The target is a formylmethanofuran dehydrogenase subunit E domain-containing protein from Armatimonadota.

Target sequence: MEEKALDWESIRGFHGHLGPWLVIGMKIGWAALEELKARPHFGIEVTAWCPDAPPPSCMVDGLQWSTGATYGKRNIVLKPSDAFRVQVRNKDTGETIVATLHPQTPANVKQWFDTLGDEASSQKVWNTPNDELFTLAPSVP

Starting nanobody, numbered sequentially rather than by an antibody scheme: EVQLVESGGGLVQAGGSLRLSCVASGIDVGIHALAWYRQPPGNERDWVATITALRTSYADSVKGRFTVSRDNAKNTLYLQMNSLEPEDTATYYCWDDETMIWGQGTLVTVSS

All structures and binding effects described here are computed, not measured.

## Round 1: Ser57Tyr

The sequence containing Ser57Tyr is predicted to bind the target far more loosely. The binder's Ser57, in CDR2, rests against the target's Asp131, whereas the tyrosine variant finds no reliable binding pose. A broad, rigid ring may not fit where the small serine sits. The starting design remains the incumbent, the best design so far.

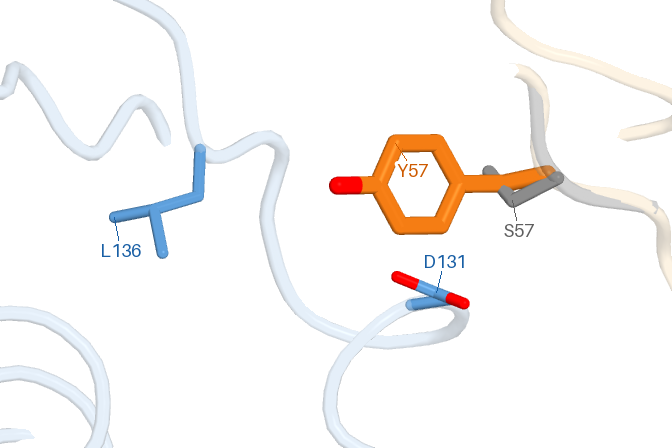
Ser57Tyr laid onto the incumbent's pose near target Asp131 and Leu136, with the old side chain gray, the new one orange and target residues blue. In every panel, a dashed line is a polar contact in that particular model; the text follows the consensus of the predictions, so the two can differ.

## Round 2: Arg55Asn and Ser57Thr

With Arg55Asn and Ser57Thr, the modelled binder ends up binding much worse. Arg55, in CDR2, forms a salt bridge with the target's Glu35, which a short, neutral asparagine cannot reproduce. Threonine adds a branch beside the target's Asp131. The variant has no dependable pose, and either change could be responsible. Neither is kept.

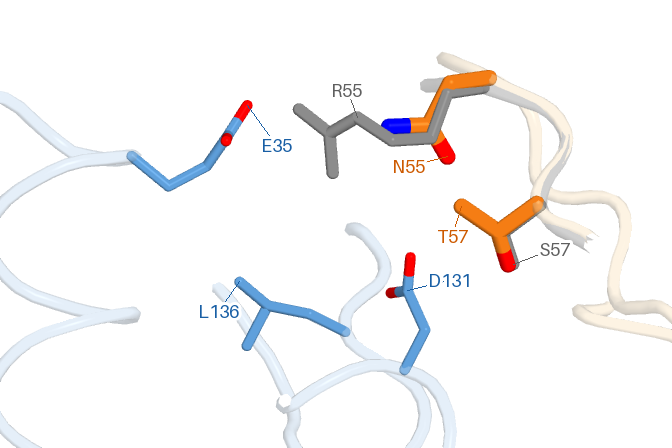
Arg55Asn and Ser57Thr laid onto the incumbent's pose, with target Glu35, Asp131 and Leu136.

## Round 3: Ala53Arg

Ala53Arg raises predicted affinity relative to the incumbent. Alanine at this CDR2 position only leans on the target's Pro138. Arginine preserves that contact and also hydrogen-bonds to the backbone of target Ser139, while the binder's Glu98 gains a backbone hydrogen bond to target Arg85. The benefit probably comes from reach, since arginine carries hydrogen-bond donors at the end of a long chain. This variant becomes the incumbent.

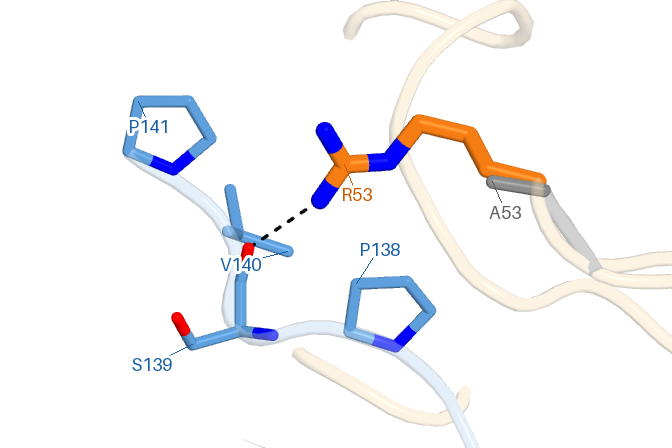
Ala53Arg beside the target stretch from Pro138 to Pro141.

## Round 4: Met100Gln

Our model estimates that Met100Gln diminishes binding. The binder's Met100, in CDR3, packs against the target's Ala83, but glutamine only grazes Ala83 and target Thr100. The binder's Asp97 also shifts, gaining a hydrogen bond to Thr100 and losing its packing against target Thr135. A polar amide seems a poor substitute for methionine against alanine's methyl group, and Met100 stays.

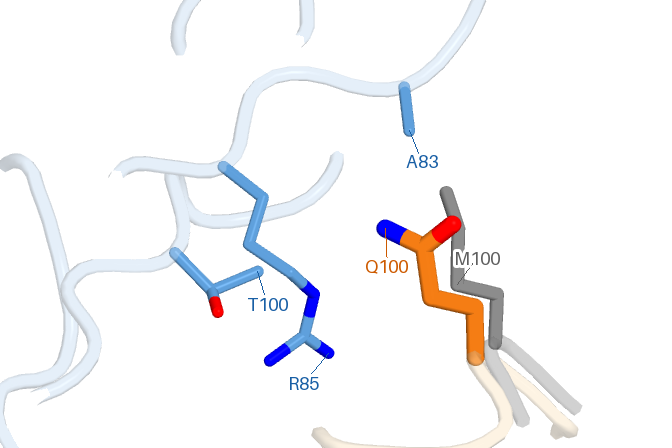
Met100Gln with target Ala83, Arg85 and Thr100.

## Round 5: Thr50Asn and Trp95Tyr

The sequence containing Thr50Asn and Trp95Tyr is expected to hold the target much more loosely. In the incumbent, Thr50 of CDR2 lies against the target's Thr135, and Trp95 of CDR3 against its Pro103. Both replacements offer less nonpolar surface, which may explain why no convincing pose emerges. Their effects cannot be separated, and both are dropped.

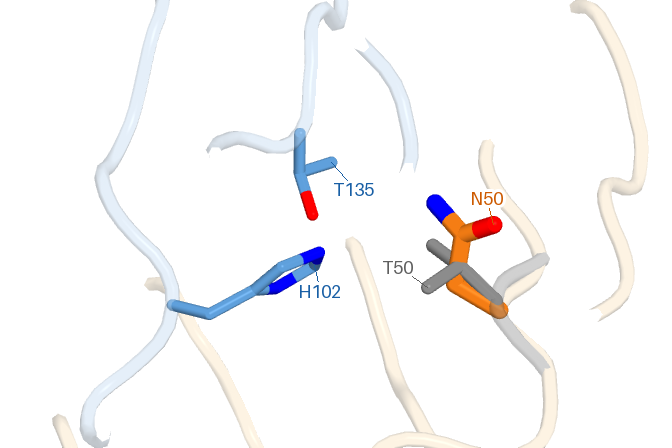
Thr50Asn laid onto the incumbent's pose, with target His102 and Thr135.

## Round 6: Ala33Val and Leu54Ile

As for Ala33Val with Leu54Ile, the binder ends up binding far worse in the prediction. Ala33, in CDR1, just brushes the target's Thr135 and Ala137, while Leu54, in CDR2, nestles against its Glu35, Ala137 and Pro138. The variant cannot be placed with confidence. Both new residues are hydrophobic but branch close to the backbone, so shape may be the trouble at either site. The incumbent stands.

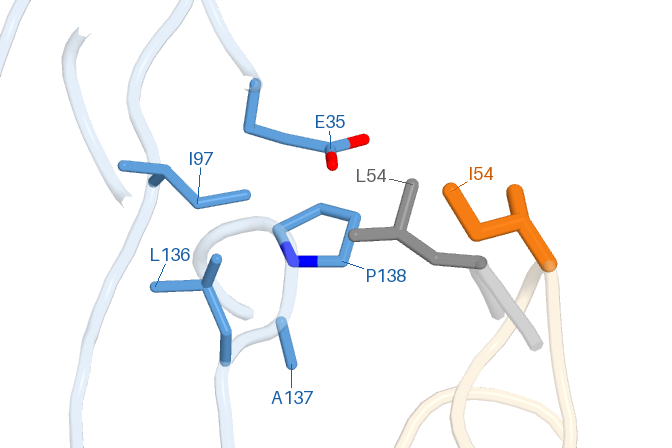
Leu54Ile laid onto the incumbent's pose, with target Glu35, Ala137 and Pro138 among the residues drawn.

## Round 7: Ser57Tyr

Ser57Tyr, now on the binder carrying Arg53, sharply decreases computed affinity. As in round 1, serine's contact with the target's Asp131 gives way to a complex with no trustworthy pose. The extra hydrogen bond from Arg53 apparently cannot compensate for a ring here, and the mutation is discarded.

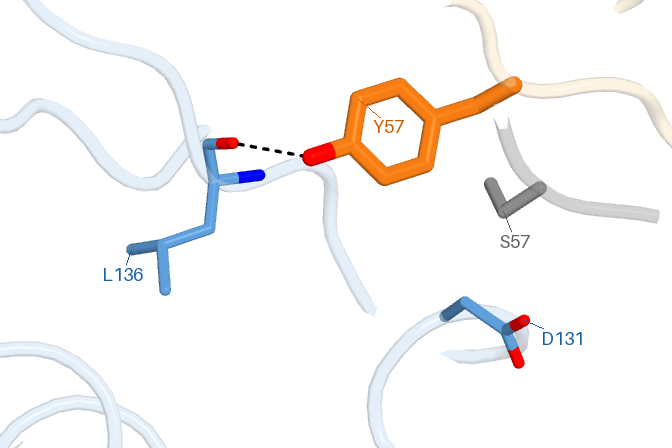
Ser57Tyr with target Asp131 and Leu136.

## Round 8: Ser57Asn

Our model estimates that Ser57Asn weakens binding, though less severely than tyrosine. Asparagine retains serine's packing against the target's Asp131 and even adds a hydrogen bond to it, so the contacts do not explain the loss. In general, a new hydrogen bond need not be a net gain, because both partners give up bonds to water. The incumbent keeps its serine.

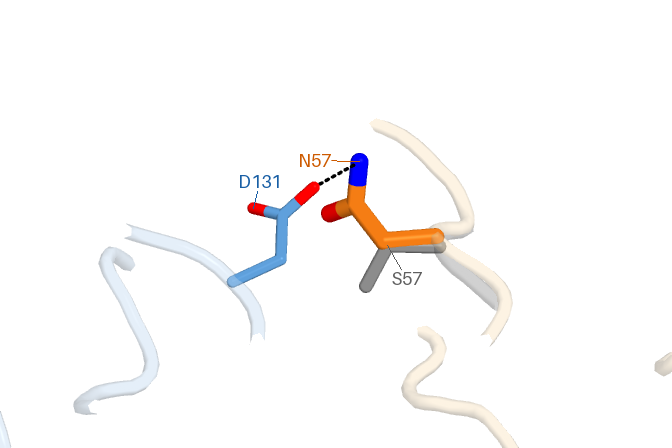
Ser57Asn beside target Asp131.

## Round 9: Ile31Val and Met100Asn

The sequence containing Ile31Val and Met100Asn is predicted to bind more loosely. Ile31, in CDR1, packs against the target's Val140, which the shorter valine hardly reaches. Asn100 gives up methionine's contact with target Ala83 and only skims target Pro103. The binder's Asp97 also loses its packing on target Thr135, and its Glu98 loses the backbone hydrogen bond to target Arg85. Both mutations thin out nonpolar contact, so either could contribute, and neither is carried forward.

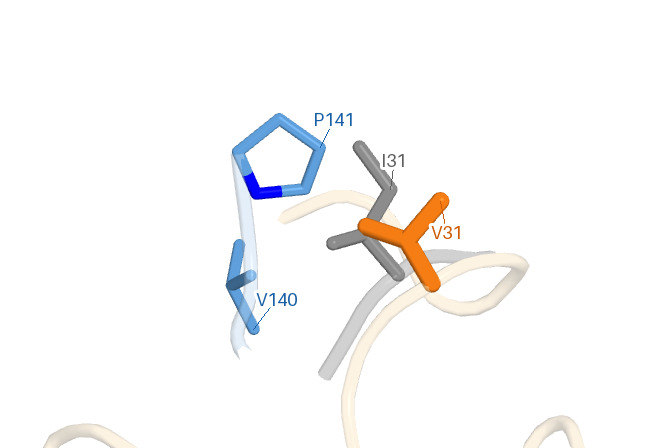
Ile31Val with target Val140 and Pro141.

## Round 10: Leu54Ile and Arg55Asp

With Leu54Ile and Arg55Asp, the binder is expected to bind far worse. These CDR2 neighbors both meet the target's Glu35 in the incumbent, Leu54 by packing and Arg55 by a salt bridge. The variant reshapes the first and reverses the charge of the second, and no credible pose results. The pair is rejected, without showing what isoleucine would do alone.

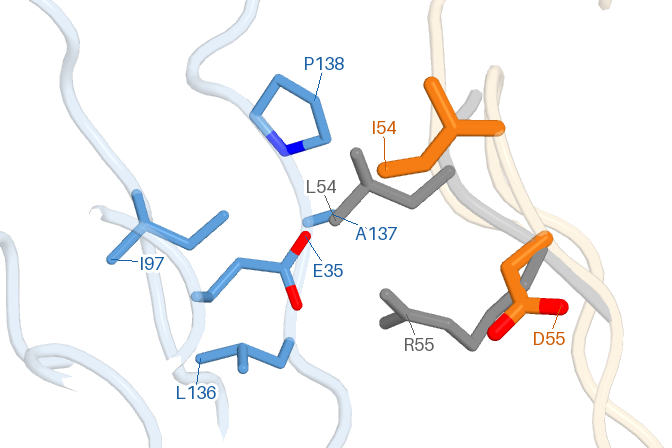
Leu54Ile and Arg55Asp laid onto the incumbent's pose, with target Glu35, Ala137 and Pro138 among the residues drawn.

## Round 11: Arg55Asp

Arg55Asp alone greatly lowers predicted affinity relative to the incumbent. The model again finds no secure pose, so this mutation would suffice to account for round 10. Aspartate removes the salt bridge and would put a negative charge near the target's negative Glu35. Together with round 2, this suggests that the site wants a long, positive side chain. Arg55 stays.

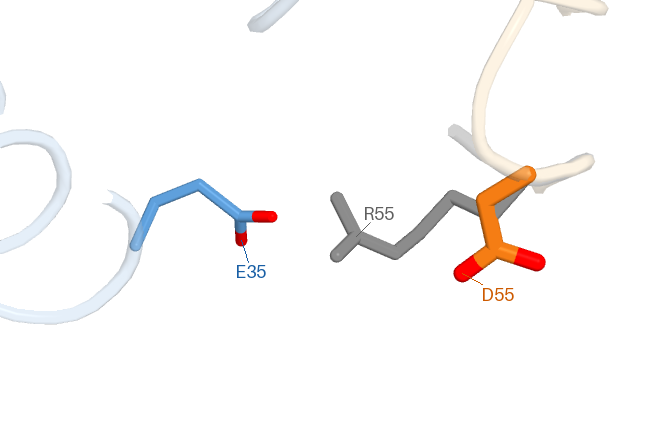
Arg55Asp laid onto the incumbent's pose, facing target Glu35.

## Round 12: Ser57Lys and Ala59Tyr

Our model estimates that Ser57Lys with Ala59Tyr boosts binding. Lys57 still packs against the target's Asp131 and now forms a salt bridge with it. Further along CDR2, Ala59 has no steady contact, whereas Tyr59 reaches the target's Glu132. The binder's Asp97 loses its packing on target Thr135.

Unlike tyrosine, threonine or asparagine at position 57, lysine combines flexibility with a charge that complements Asp131, which may be why it is accommodated. Each mutation adds a contact, however, so neither can take sole credit. Both enter the new incumbent.

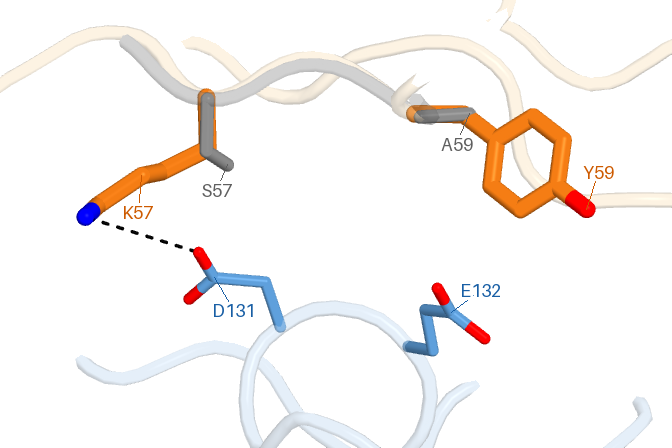
Ser57Lys and Ala59Tyr with target Asp131 and Glu132.

## Round 13: Glu98Gln

The sequence containing Glu98Gln is predicted to bind about as tightly as the incumbent. Glu98, in CDR3, now has both a salt bridge and a backbone hydrogen bond to the target's Arg85, and it packs against target Val140. Glutamine retains only the packing, while the binder's Asp97 moves its hydrogen bond from target Thr135 to Thr100. This salt bridge therefore seems dispensable, but with no gain the incumbent is unchanged.

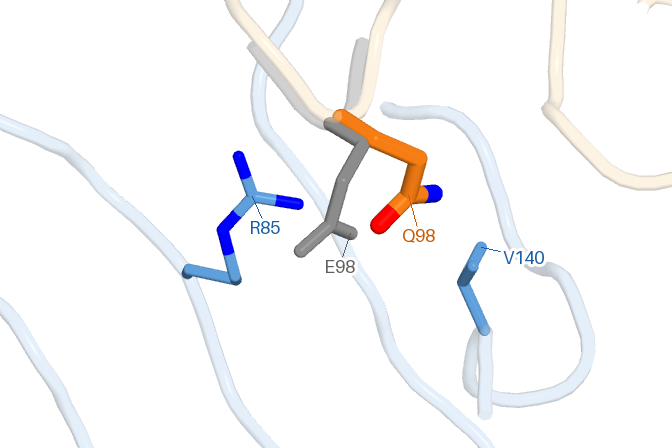
Glu98Gln with target Arg85 and Val140.

## Round 14: Glu98Gln and Met100Gln

As for Glu98Gln with Met100Gln, the modelled binder ends up binding worse. Gln98 loses the salt bridge but keeps the backbone bond to target Arg85 and the contact with Val140. Gln100 leaves target Ala83 and makes only glancing contact with Arg85 and Thr100. The binder's Asp97 picks up a salt bridge to Arg85 and a hydrogen bond to Thr100, while both it and the binder's Thr50 lose interactions with target Thr135. Given rounds 4 and 13, losing methionine is the likelier cause. The pair is set aside.

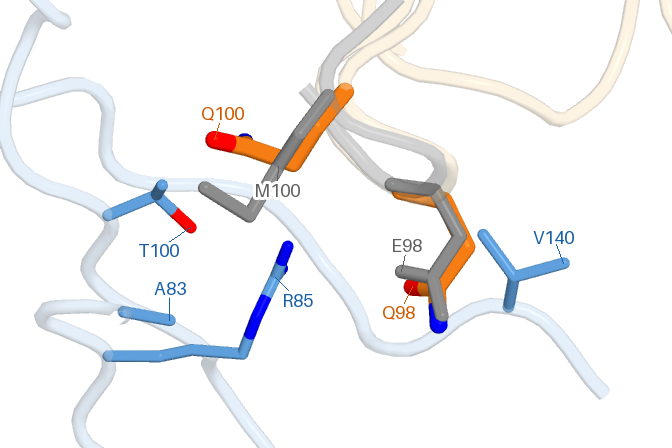
Glu98Gln and Met100Gln with target Ala83, Arg85, Thr100 and Val140.

## Round 15: His32Tyr and Glu98Gln

His32Tyr with Glu98Gln decreases computed affinity by a large margin. At position 32, in CDR1, tyrosine packs against the target's Val140 as histidine does. Gln98 also stays on Val140 and keeps its backbone bond to target Arg85, trading the salt bridge for a hydrogen bond. The binder's Asp97 loses its hydrogen bond to target Thr135. These modest changes do not explain so large a drop, and the incumbent stands.

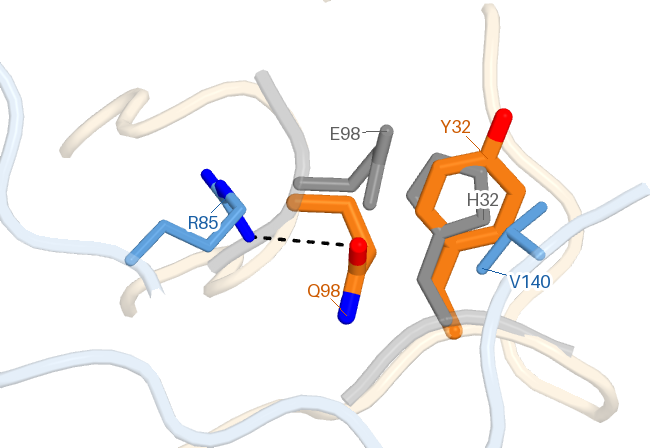
His32Tyr and Glu98Gln with target Arg85 and Val140.

## Round 16: Arg53Ala and Glu98Asp

Our model estimates that Arg53Ala with Glu98Asp greatly diminishes binding, and it settles on no pose. Alanine undoes round 3 and cannot hydrogen-bond to the backbone of target Ser139. Aspartate keeps the charge at position 98 but has less reach toward target Arg85 and Val140. The starting design does dock with Ala53, so the shorter acid or the combination probably matters. Neither mutation is kept.

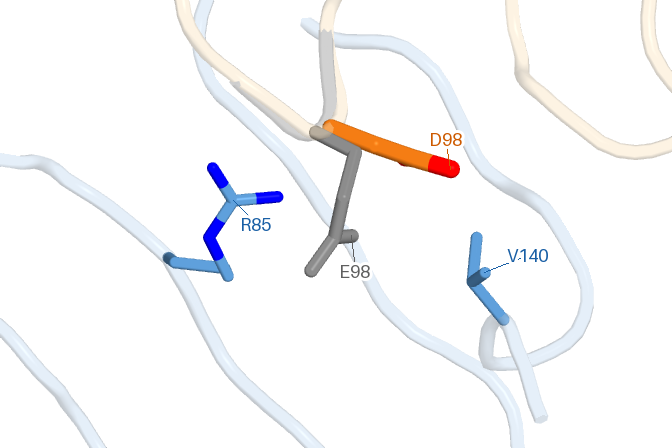
Glu98Asp laid onto the incumbent's pose, with target Arg85 and Val140.

## Round 17: His32Tyr

The sequence containing His32Tyr alone is predicted to bind more loosely. Both rings lie against the target's Val140, so the contacts offer no clear reason, although the larger ring may fit less comfortably. The loss is smaller than in round 15, suggesting that a mutation neutral by itself, such as Glu98Gln, can matter in combination. His32 stays.

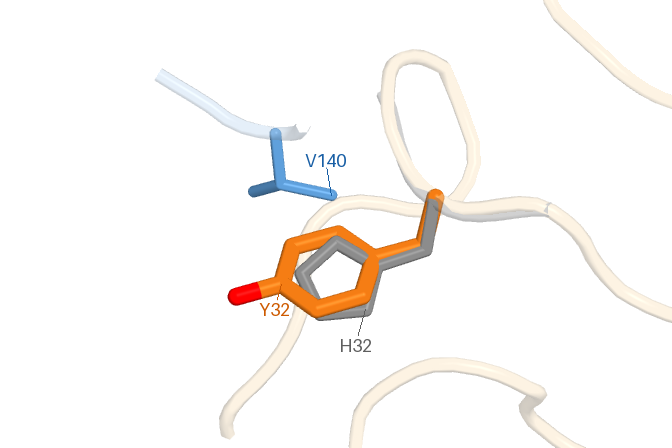
His32Tyr beside target Val140.

## Round 18: Asp97Val and Glu98Gln

With Asp97Val and Glu98Gln, the binder ends up binding better in the prediction. In CDR3, Asp97 packs against the target's Thr100 and hydrogen-bonds to its Thr135. Valine gives up that hydrogen bond and packs against both threonines. Gln98 loses the salt bridge to target Arg85 but stays on Val140, and both positions retain their backbone bonds to Arg85.

Since Glu98Gln alone changes little, valine is the likely source of the gain, though it is never tested alone. Threonines have methyl groups as well as hydroxyls, and a nonpolar neighbor can use them without the cost of stripping water from a charge. This variant becomes the incumbent.

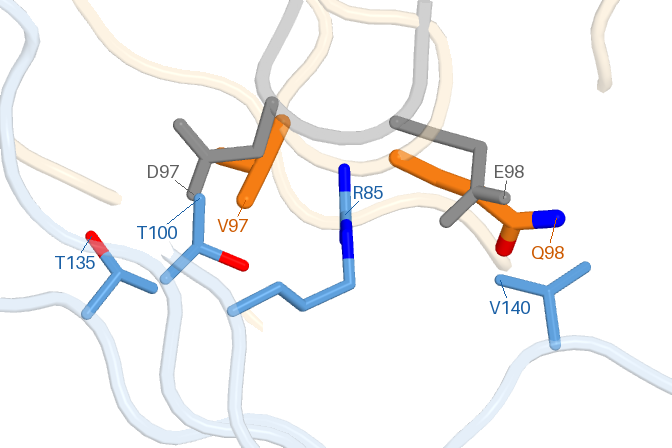
Asp97Val and Glu98Gln with target Arg85, Thr100, Thr135 and Val140.

## The final design and what the target wants

The best design overall carries Ala53Arg, Ser57Lys, Ala59Tyr, Asp97Val and Glu98Gln. It is predicted to bind far better than the starting nanobody, with a confidently modelled interface.

Final sequence: EVQLVESGGGLVQAGGSLRLSCVASGIDVGIHALAWYRQPPGNERDWVATITRLRTKYYDSVKGRFTVSRDNAKNTLYLQMNSLEPEDTATYYCWDVQTMIWGQGTLVTVSS

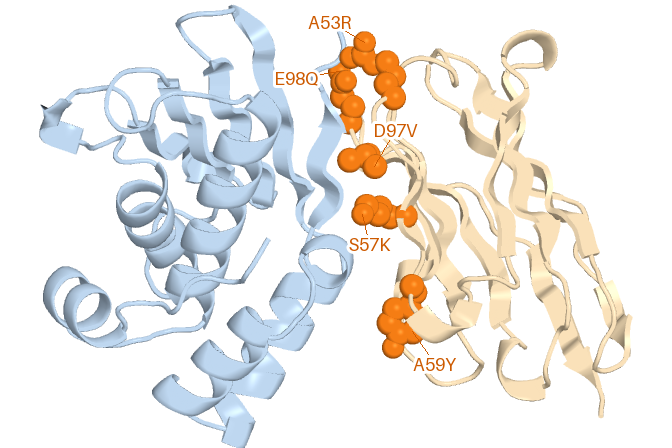
The whole final complex, with the target pale blue, the binder pale orange and side chains that differ from the start as orange spheres.

In CDR2, the predictions favor long, positive side chains: Arg53 reaching the backbone of target Ser139, Arg55 paired with target Glu35, and Lys57 paired with target Asp131, accompanied by Tyr59 against target Glu132. They also support keeping Thr50 and Leu54 against the target's Thr135 and Pro138, although these are only ever changed in pairs.

In CDR3, they favor nonpolar packing, with Val97 against the target's Thr100 and Thr135, Met100 against its Ala83 and Trp95 against its Pro103. The backbone at positions 97 and 98 holds target Arg85, and position 98 needs no charge. Gln98 shares target Val140 with Ile31 and His32 of CDR1. The framework's Tyr37, Trp47 and Trp102 cover the patch around target His102 and Pro103, but their importance is untested.

The predictions argue against an acid at binder position 55, tyrosine or asparagine at 57, tyrosine at 32 and polar amides at 100. They also suggest caution, on evidence from paired mutations only, about shortening side chains at 31, 55 or 98 and adding branches near the backbone at 33, 54 or 57.